# Side-chain replacements in a minibinder against an archaeal (2Fe-2S)-binding protein

Target, an archaeal (2Fe-2S)-binding protein or one domain of it: MIEVHFLNDKKTVKAKEGDSIEALAREVDSSLPFGCRNGLCGTCLVTVEEGEENLSPIAPHESRTLATCGSKEKQRLACQCRIQKGMVKIKWG

Starting minibinder: GKEYDVENITMKELEKISVKEMFKLIIDFYKEKGIELPTYSPKELYKIFSEVFGKPLDLNSERGRFAFFLYFINLAILLNQ

The predicted pose of the binder on its target:
Amino acid sequence: MIEVHFLNDKKTVKAKEGDSIEALAREVDSSLPFGCRNGLCGTCLVTVEEGEENLSPIAPHESRTLATCGSKEKQRLACQCRIQKGMVKIKWG
Amino acid sequence: GKEYDVENITMKELEKISVKEMFKLIIDFYKEKGIELPTYSPKELYKIFSEVFGKPLDLNSERGRFAFFLYFINLAILLNQ
Repeated sequence: MIEVHFLNDKKTVKAKEGDSIEALAREVDSSLPFGCRNGLCGTCLVTVEEGEENLSPIAPHESRTLATCGSKEKQRLACQCRIQKGMVKIKWG
Repeated sequence: GKEYDVENITMKELEKISVKEMFKLIIDFYKEKGIELPTYSPKELYKIFSEVFGKPLDLNSERGRFAFFLYFINLAILLNQ
């Protein structure tokens, strides 16, 4: 079973391999904010509390945007993430 | 100094400059990289980003201004690779 936990919303959604975090957030009407959805503006910054290894790899452009956001360890741009296996727990804000 | 490293500017630093100066920083960065903007009109750039964002963006808010700035700076960096 693959699933995503939107911690701020206290919502969990079942997923399939490769599902986009943005699409899953929409499915459960999550409060996770999205902006440009291209990994450039930083609006969808999340902290991955658990399961970072279960997300798609960080592409170079996402890594650069994370740096300009002043990001810390275990942070991702949710609009650039797909869940590939297992479970992930994310929070924001 | 007035020197800003636009690739490393903080939200607090950006808050302290005018929206007009922010547009100048963006435009100058694109010229430095040799990348053309579709327009040099601040009003039209705001409209472009608002369409990308999917809703009106409040440039008077720290987060709205920062998202706008980061989008264009990171876009320039991406196009320059």

All structures and binding effects described here were predicted by computation, and none was measured.

## Round 1

Val52→Pro + Phe66→Arg was computed to be unfavorable relative to the starting design, which remained the reference, meaning the best design so far. Val52, in binder helix 3, had packed against target Cys36, whereas proline only brushed the target loop from Gly35 to Asn38. In binder helix 4, Phe66 had grazed target Thr68, and arginine found no lasting partner. Binder Phe53 gained packing on target Cys36 and Cys41, evidently too little to compensate. Proline lacks the backbone NH that helices use for hydrogen bonding and may have disturbed helix 3, but either replacement could have been responsible.

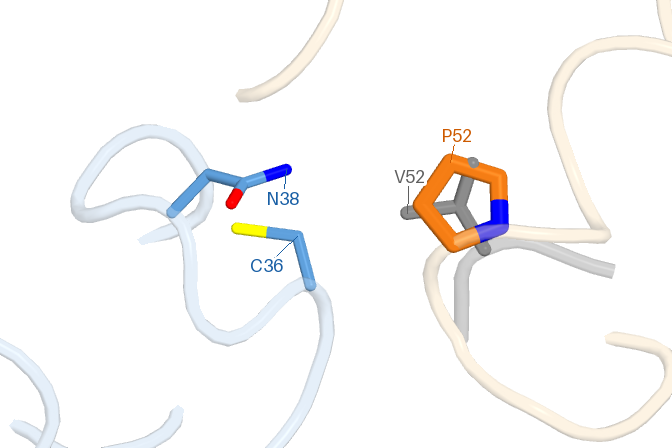
Val52→Pro near target Cys36 and Asn38, with the old side chain in gray, the new one in orange and target residues in blue. Dashes in these pictures mark polar contacts in a single prediction; only those that persist from model to model count as bonds in the text.

## Round 2

With Val52→Ala + Asn74→Arg, computed binding went down sharply, and the pair was discarded. Asn74, in binder helix 4, had hydrogen-bonded to the target's Leu40 backbone and to Thr68 while packing against Leu40 and Thr65. The variant could not be placed reliably on the target, so its contacts were unknown. A long, charged arginine would plausibly fit poorly where a short amide had linked a target loop and helix, and alanine offered less surface to target Cys36.

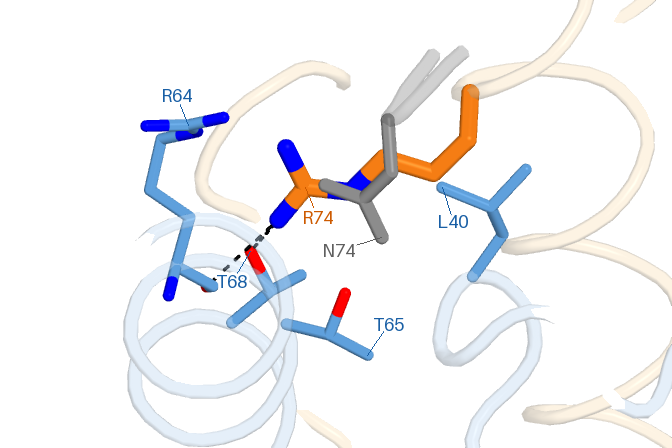
Asn74→Arg with target Leu40, Arg64, Thr65 and Thr68.

## Round 3

Leu70→Ile + Ile77→Met left computed binding essentially unchanged, so the reference stayed. Both positions lay in binder helix 4. Ile70 packed against target Cys41 and Thr68 as leucine had, and Met77 took over the contact with target Arg64. Binder Phe66 gained packing on target Thr68, while binder Asn74 lost its packing on target Thr65. These nonpolar side chains appeared to do much the same work as the originals.

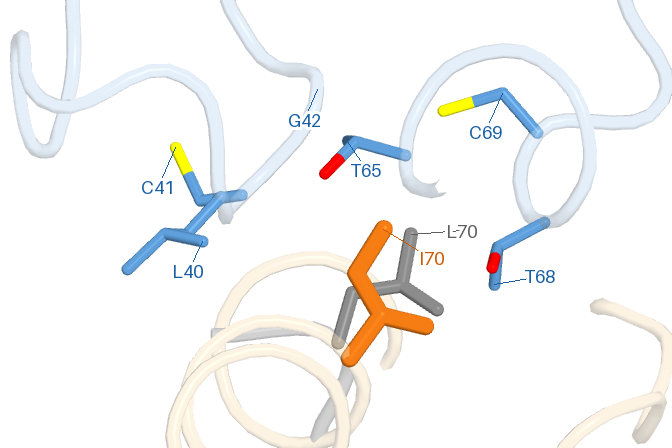
Leu70→Ile with target Leu40, Cys41, Gly42, Thr65, Thr68 and Cys69.

## Round 4

Lys55→Arg was computed to be favorable, and the variant became the reference. Lysine, in the binder loop after helix 3, had made no persistent contact with the target. Arginine formed a hydrogen bond to the backbone of target Phe34. Both side chains are positive, so the gain probably came from the reach and geometry of the guanidinium group, a good donor to backbone carbonyls. It came even though binder Ile77 stopped packing on target Arg64.

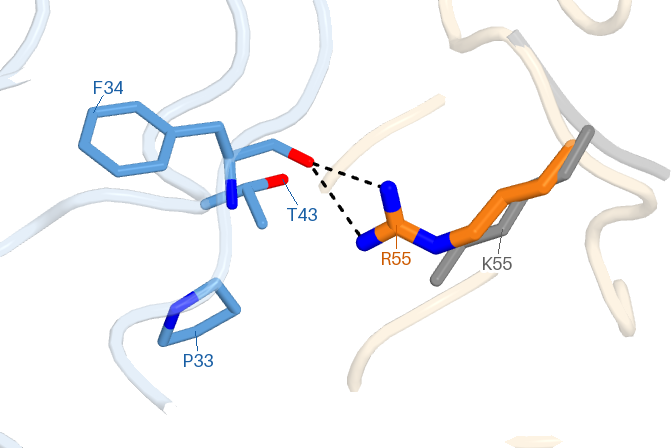
Lys55→Arg with target Pro33, Phe34 and Thr43.

## Round 5

Computed binding went down with Phe53→Tyr + Leu75→Tyr, and neither replacement was kept. Tyr53, in binder helix 3, lay against target Gly35 and Thr43 just as phenylalanine had in the reference. Tyr75, in helix 4, still packed on target Leu40. The unchanged partners did not explain the loss. Possible costs were hydroxyl groups shielded from water without a new bonding partner, or a poorer fit of the ring at position 75.

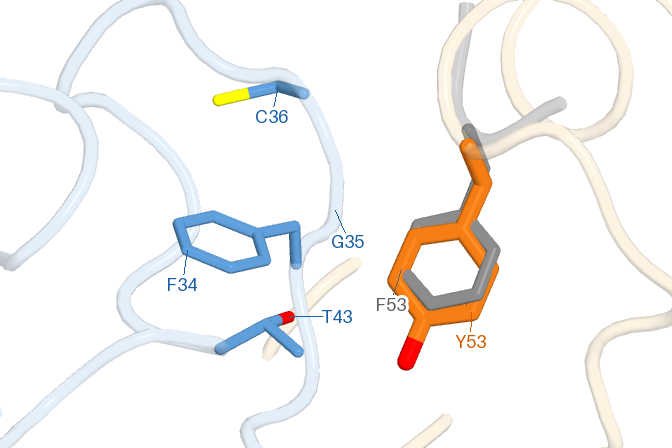
Phe53→Tyr with target Phe34, Gly35, Cys36 and Thr43.

## Round 6

Tyr71→Phe + Gln81→His proved unfavorable in the computation and was set aside. Tyr71, in binder helix 4, had packed against target Cys36, Leu40 and Cys41, and phenylalanine preserved those contacts. At the binder's C-terminus, histidine gave up the faint contact that Gln81 had made with target Arg64. Binder Ile77 regained packing on that arginine, while binder Phe53 lost it on target Thr43. This round alone could not apportion the loss between the replacements.

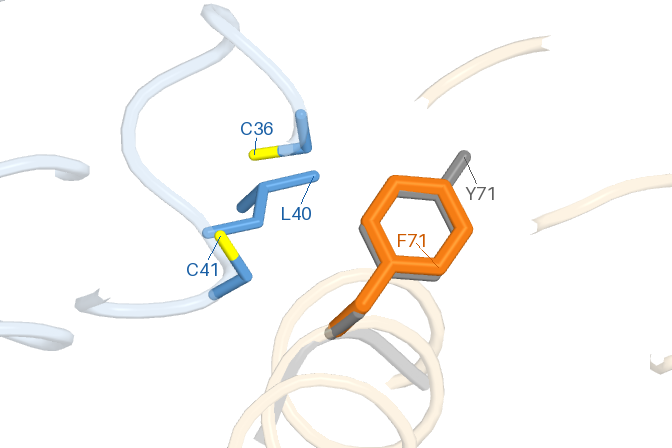
Tyr71→Phe, from the paired replacement, with target Cys36, Leu40 and Cys41.

## Round 7

Tyr71→Phe by itself also lowered computed binding, leaving the reference in place. The ring again met target Cys36, Leu40 and Cys41, so the contacts offered no explanation. Because the side chains differ only by a hydroxyl, that group seemed to matter, perhaps by filling space or steadying the binder's own fold. The previous round's decline could therefore have arisen without any harm from His81.

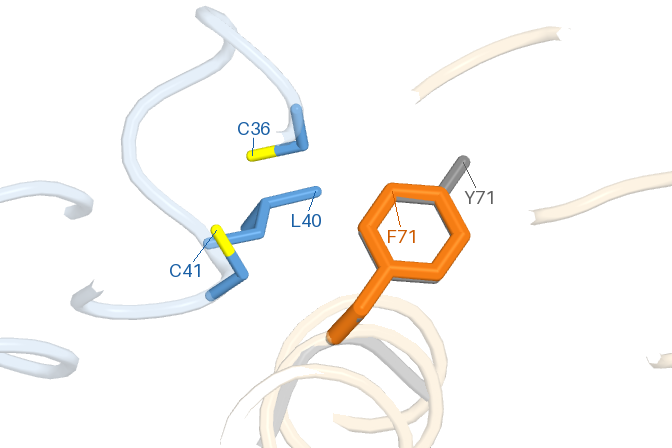
Tyr71→Phe alone, with target Cys36, Leu40 and Cys41.

## Round 8

Val52→Ile + Ser61→Asn was computed to be about neutral and was not adopted. Ile52 maintained the packing on target Cys36 and added a backbone hydrogen bond to target Arg37. Position 61, in a binder loop, stayed clear of the target as either serine or asparagine. A somewhat larger aliphatic side chain thus seemed tolerated at position 52, although the added hydrogen bond brought no evident net gain.

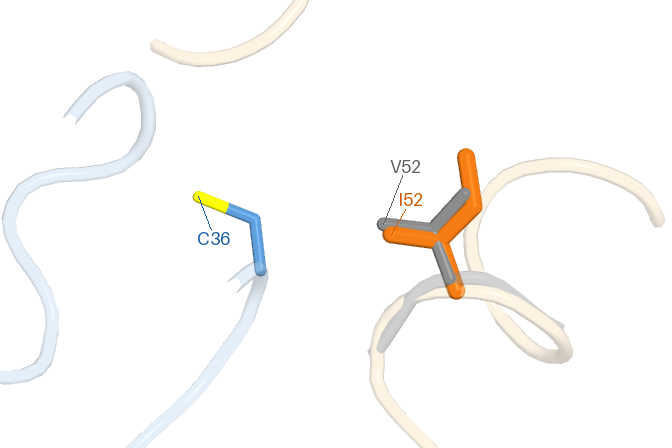
Val52→Ile beside target Cys36.

## Round 9

Phe53→Tyr + Leu75→His drove computed binding far down, and the reference was retained. Tyr53 still packed on target Gly35 and Thr43, and His75 on target Leu40. This variant differed from that of round 5 only at position 75, so the steeper fall pointed to histidine as a poorer choice than tyrosine there. Its polar imidazole probably made an unsuitable neighbor for the target's leucine. The effect of Tyr53 itself remained unresolved.

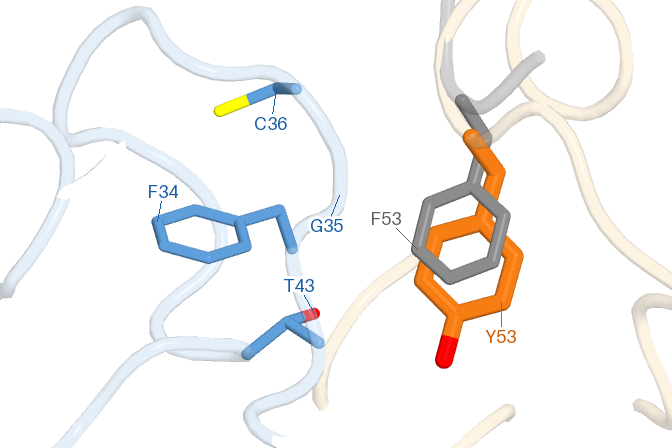
Phe53→Tyr, from the variant carrying His75, with target Phe34, Gly35, Cys36 and Thr43.

## Round 10

For Glu7→Asp + Leu75→Phe, the computed effect was unfavorable, and the pair was dropped. Glu7, in a binder loop, had only skimmed target Thr68, whereas aspartate formed a salt bridge with target Arg64. Binder Ile77 also packed on that arginine, and Phe75 kept the contact with target Leu40. The added contacts thus accompanied a net loss. Every variant with a ring at position 75 had fared worse, suggesting that leucine's shape mattered as well as its hydrophobicity, though each had carried another replacement.

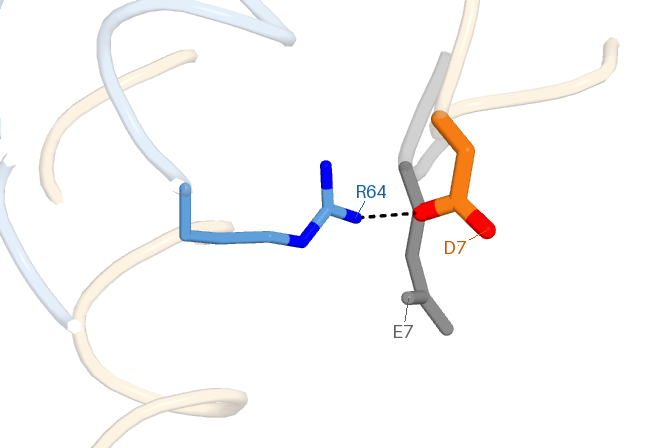
Glu7→Asp beside target Arg64.

## Round 11

Val52→Pro + Phe66→Lys was computed to be strongly unfavorable and was not carried forward. Pro52 had a backbone hydrogen bond to target Arg37 but no longer packed on Cys36. Phe66 had rested against target Cys69 in the reference, while lysine made only glancing contact with target Cys41. Binder Phe53 also lost target Thr43, and binder Arg55 lost its bond to the target's Phe34 backbone. These neighboring losses were consistent with proline distorting helix 3, but as in round 1, a positive charge at position 66 was a competing explanation.

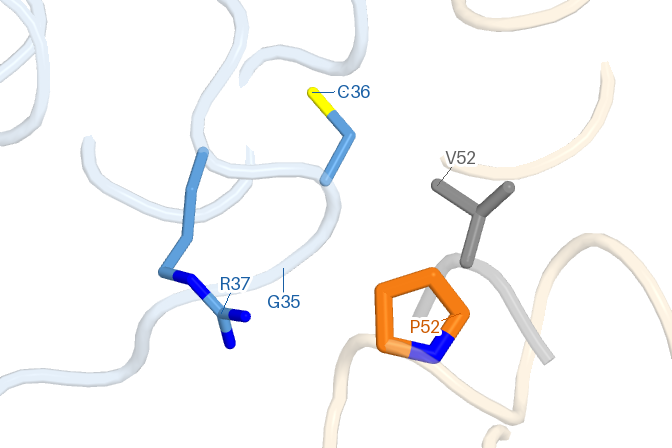
Val52→Pro with target Gly35, Cys36 and Arg37.

## Round 12

A large drop in computed binding followed Ala67→Gly + Leu70→Ile, so the reference stood. Ala67, in binder helix 4, had lightly touched target Cys41 and Thr43, and glycine retained only the touch on Cys41. Ile70 still packed on target Cys41 and Thr68. Binder Glu7 gained a backbone hydrogen bond to target Arg64, and binder Asn74 lost packing on target Thr65. Since Ile70 had been tolerated in a different combination in round 3, suspicion fell on glycine, which removes a methyl group and tends to destabilize helices.

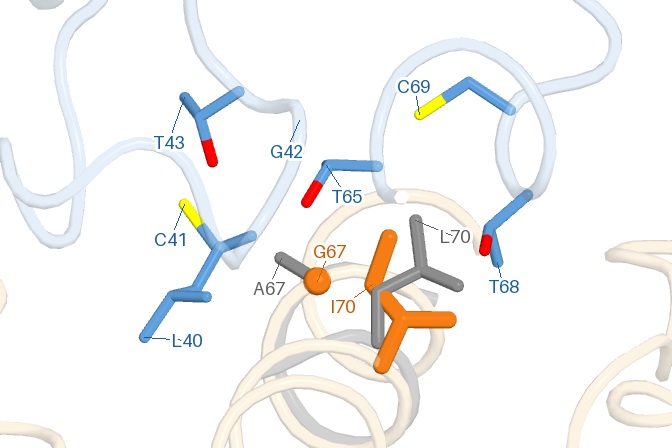
Ala67→Gly + Leu70→Ile with target Leu40, Cys41, Gly42, Thr43, Thr65, Thr68 and Cys69.

## Round 13

With Glu15→Ala + Ile35→Val, computed binding went up, and both replacements joined Arg55 in the reference. Neither position 15, in binder helix 1, nor position 35, in a binder loop, engaged the target before or after. Elsewhere, binder Leu70 gained packing on target Cys69, and binder Asn74 gained packing on target Thr68 while losing a hydrogen bond to Thr65. An indirect adjustment of helix 4 was possible, but the contacts did not reveal how these distant replacements acted or which one mattered.

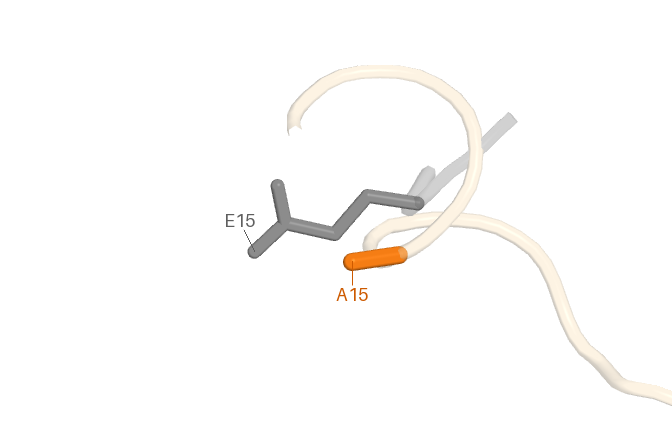
Glu15→Ala, with no target residue near enough to be drawn.

## Round 14

Phe66→Arg + Tyr71→Phe reduced computed binding and was rejected. Phe66 had been in marginal contact with target Cys41, Thr68 and Cys69, and arginine grazed only the cysteines. Phe71 kept tyrosine's partners, target Cys36, Leu40 and Cys41, but binder Phe49 lost its packing on Cys41. Tyr71→Phe had already been unfavorable alone, so this result gave no independent evidence against Arg66.

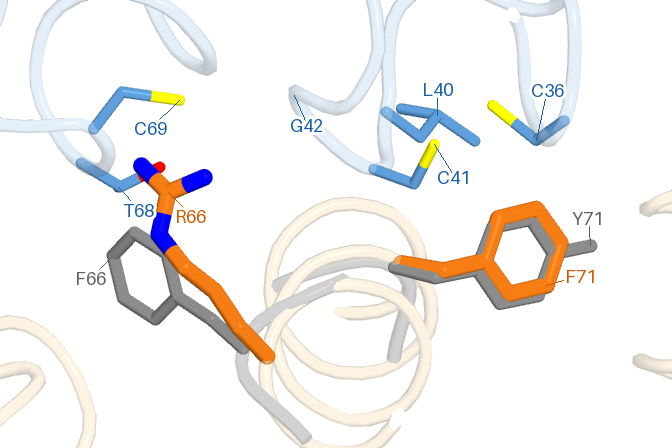
Phe66→Arg + Tyr71→Phe with target Cys36, Leu40, Cys41, Gly42, Thr68 and Cys69.

## Round 15

Val52→Leu + Ile77→Leu was computed to be favorable, and both replacements entered the reference. Leu52 packed on target Cys36 and gained a backbone hydrogen bond to target Arg37. Leu77, like the isoleucine before it, only brushed target Arg64 and Thr68. Ile52 had made the same contacts in round 8 without a net gain, so the hydrogen bond was unlikely to be the whole explanation. Leucine suits helices better than the β-branched valine and isoleucine, which might have helped at either position.

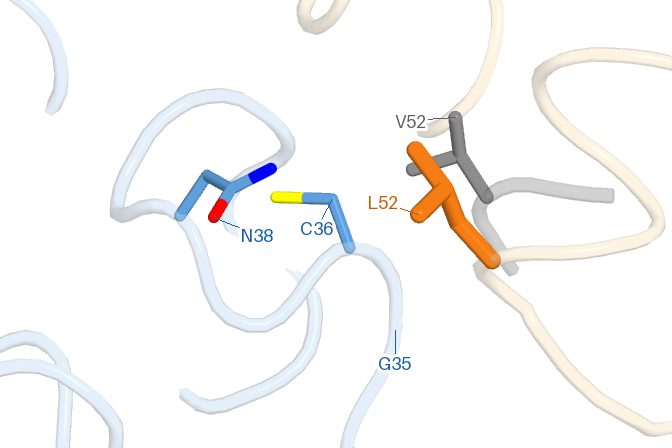
Val52→Leu with target Gly35, Cys36 and Asn38.

## Round 16

Computed binding fell with Arg55→Met + Leu77→Trp, and the reference was unchanged. Met55 lost the hydrogen bond to the target's Phe34 backbone and made no other stable contact. Trp77 went beyond leucine's light touch to pack against target Pro60, His61 and Arg64. Binder Glu7 also gained a salt bridge to target Arg64, and binder Asn74 gained hydrogen bonds to target Arg64 and Thr65. Given round 4, losing arginine was the likelier cause of the decline, although a cost from the bulky tryptophan could not be excluded.

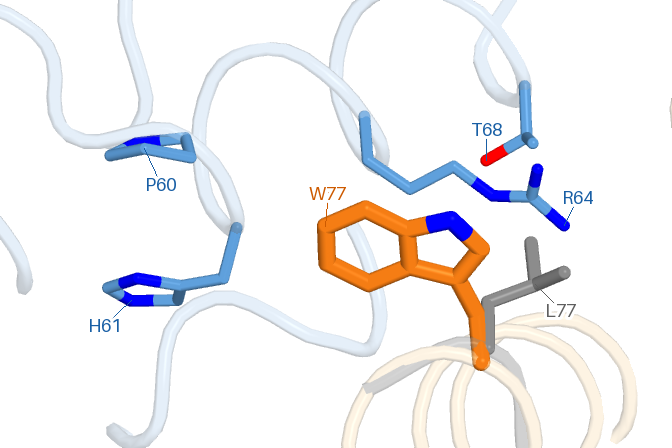
Leu77→Trp with target Pro60, His61, Arg64 and Thr68.

## Round 17

Asn74→Glu + Leu77→Phe was highly unfavorable by computation and was abandoned. Asn74 had hydrogen-bonded to the target's Leu40 backbone and Thr68, and Leu77 had lain loosely by target Arg64 and Thr68. No dependable bound arrangement emerged for the variant. Glutamate is longer than asparagine, carries a charge and ordinarily cannot donate a side-chain hydrogen bond. Together with round 2, this suggested that position 74 needed a compact, neutral polar group, though neither round changed it alone.

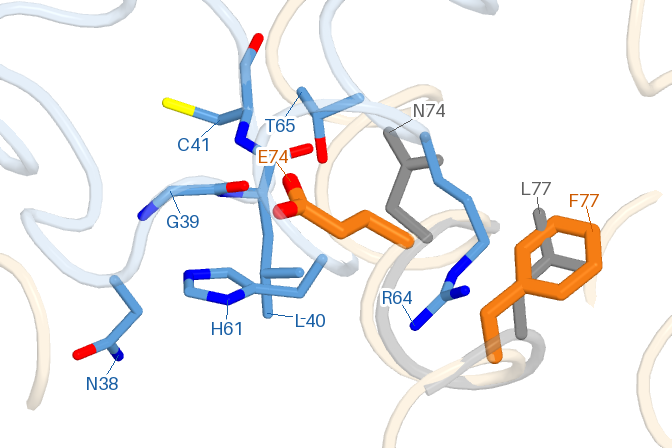
Asn74→Glu + Leu77→Phe laid onto the reference's pose, with target Asn38, Gly39, Leu40, Cys41, His61, Arg64 and Thr65.

## Round 18

Phe49→Tyr made computed binding go down steeply and was not kept. Phe49, in binder helix 3, had packed on target Cys41, and tyrosine touched both Cys41 and Cys36. Binder Leu77 gained packing on target Arg64, but binder Arg55 lost its hydrogen bond to the target's Phe34 backbone. The added hydroxyl was the only chemical change, and it may have crowded the cysteine-bearing loop enough to shift the binder.

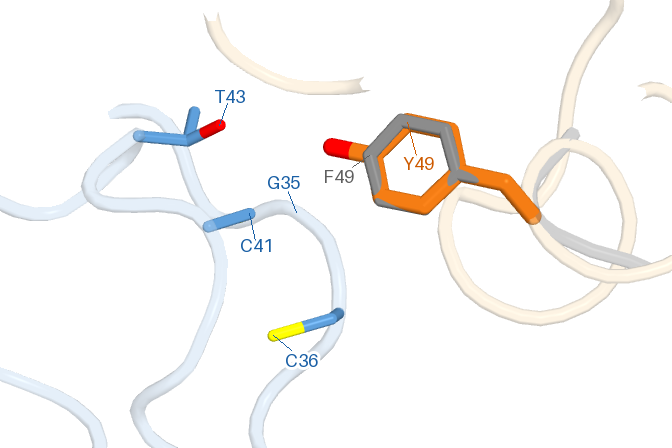
Phe49→Tyr with target Gly35, Cys36, Cys41 and Thr43.

## The resulting design

The best design overall was the reference from round 15, carrying Glu15→Ala + Ile35→Val + Val52→Leu + Lys55→Arg + Ile77→Leu. Its computed binding was far above that of the starting design, and its interface was predicted with confidence.

Final minibinder: GKEYDVENITMKELAKISVKEMFKLIIDFYKEKGVELPTYSPKELYKIFSELFGRPLDLNSERGRFAFFLYFINLALLLNQ

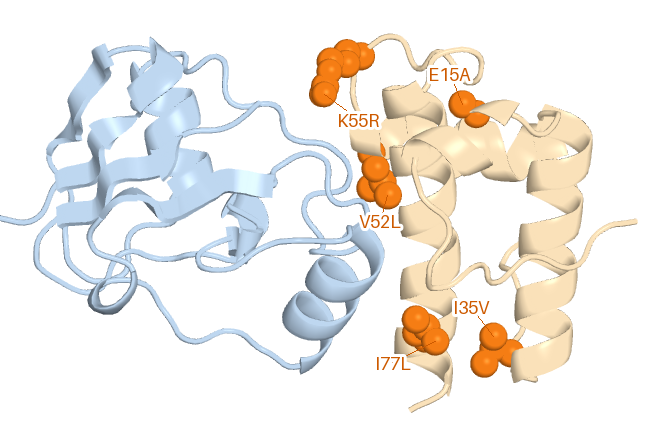
The final complex, with the target in pale blue, the binder in pale orange and the side chains that differ from the start as orange spheres.

## What the target wanted from a binder

The predictions favored close, largely nonpolar packing by binder helices 3 and 4 on the target loop bearing Gly35, Cys36, Leu40 and Cys41. On the binder, Phe49 met target Cys41, Leu52 met Cys36, Phe53 met Gly35 and Leu75 met Leu40. Binder Tyr71 spanned target Cys36, Leu40 and Cys41, while binder Leu70 bridged target Cys41, Thr68 and Cys69. Aliphatic side chains suited binder positions 52, 70 and 75. The aromatic positions were particular: 49 preferred phenylalanine, whereas 71 preferred tyrosine.

The favored polar anchors were binder Arg55, bonded to the target's Phe34 backbone, and the small, neutral binder Asn74, bonded to the target's Leu40 backbone and Thr68. The final model also linked binder Gln81 to target Arg64, but added contacts with that arginine did not reliably raise computed binding.

The predictions most clearly disfavored Tyr49, Phe71 and His75 in the binder. With less certainty, because the replacements came in pairs, they also argued against proline at 52, methionine at 55, glycine at 67, long charged side chains at 74 and other rings at 75.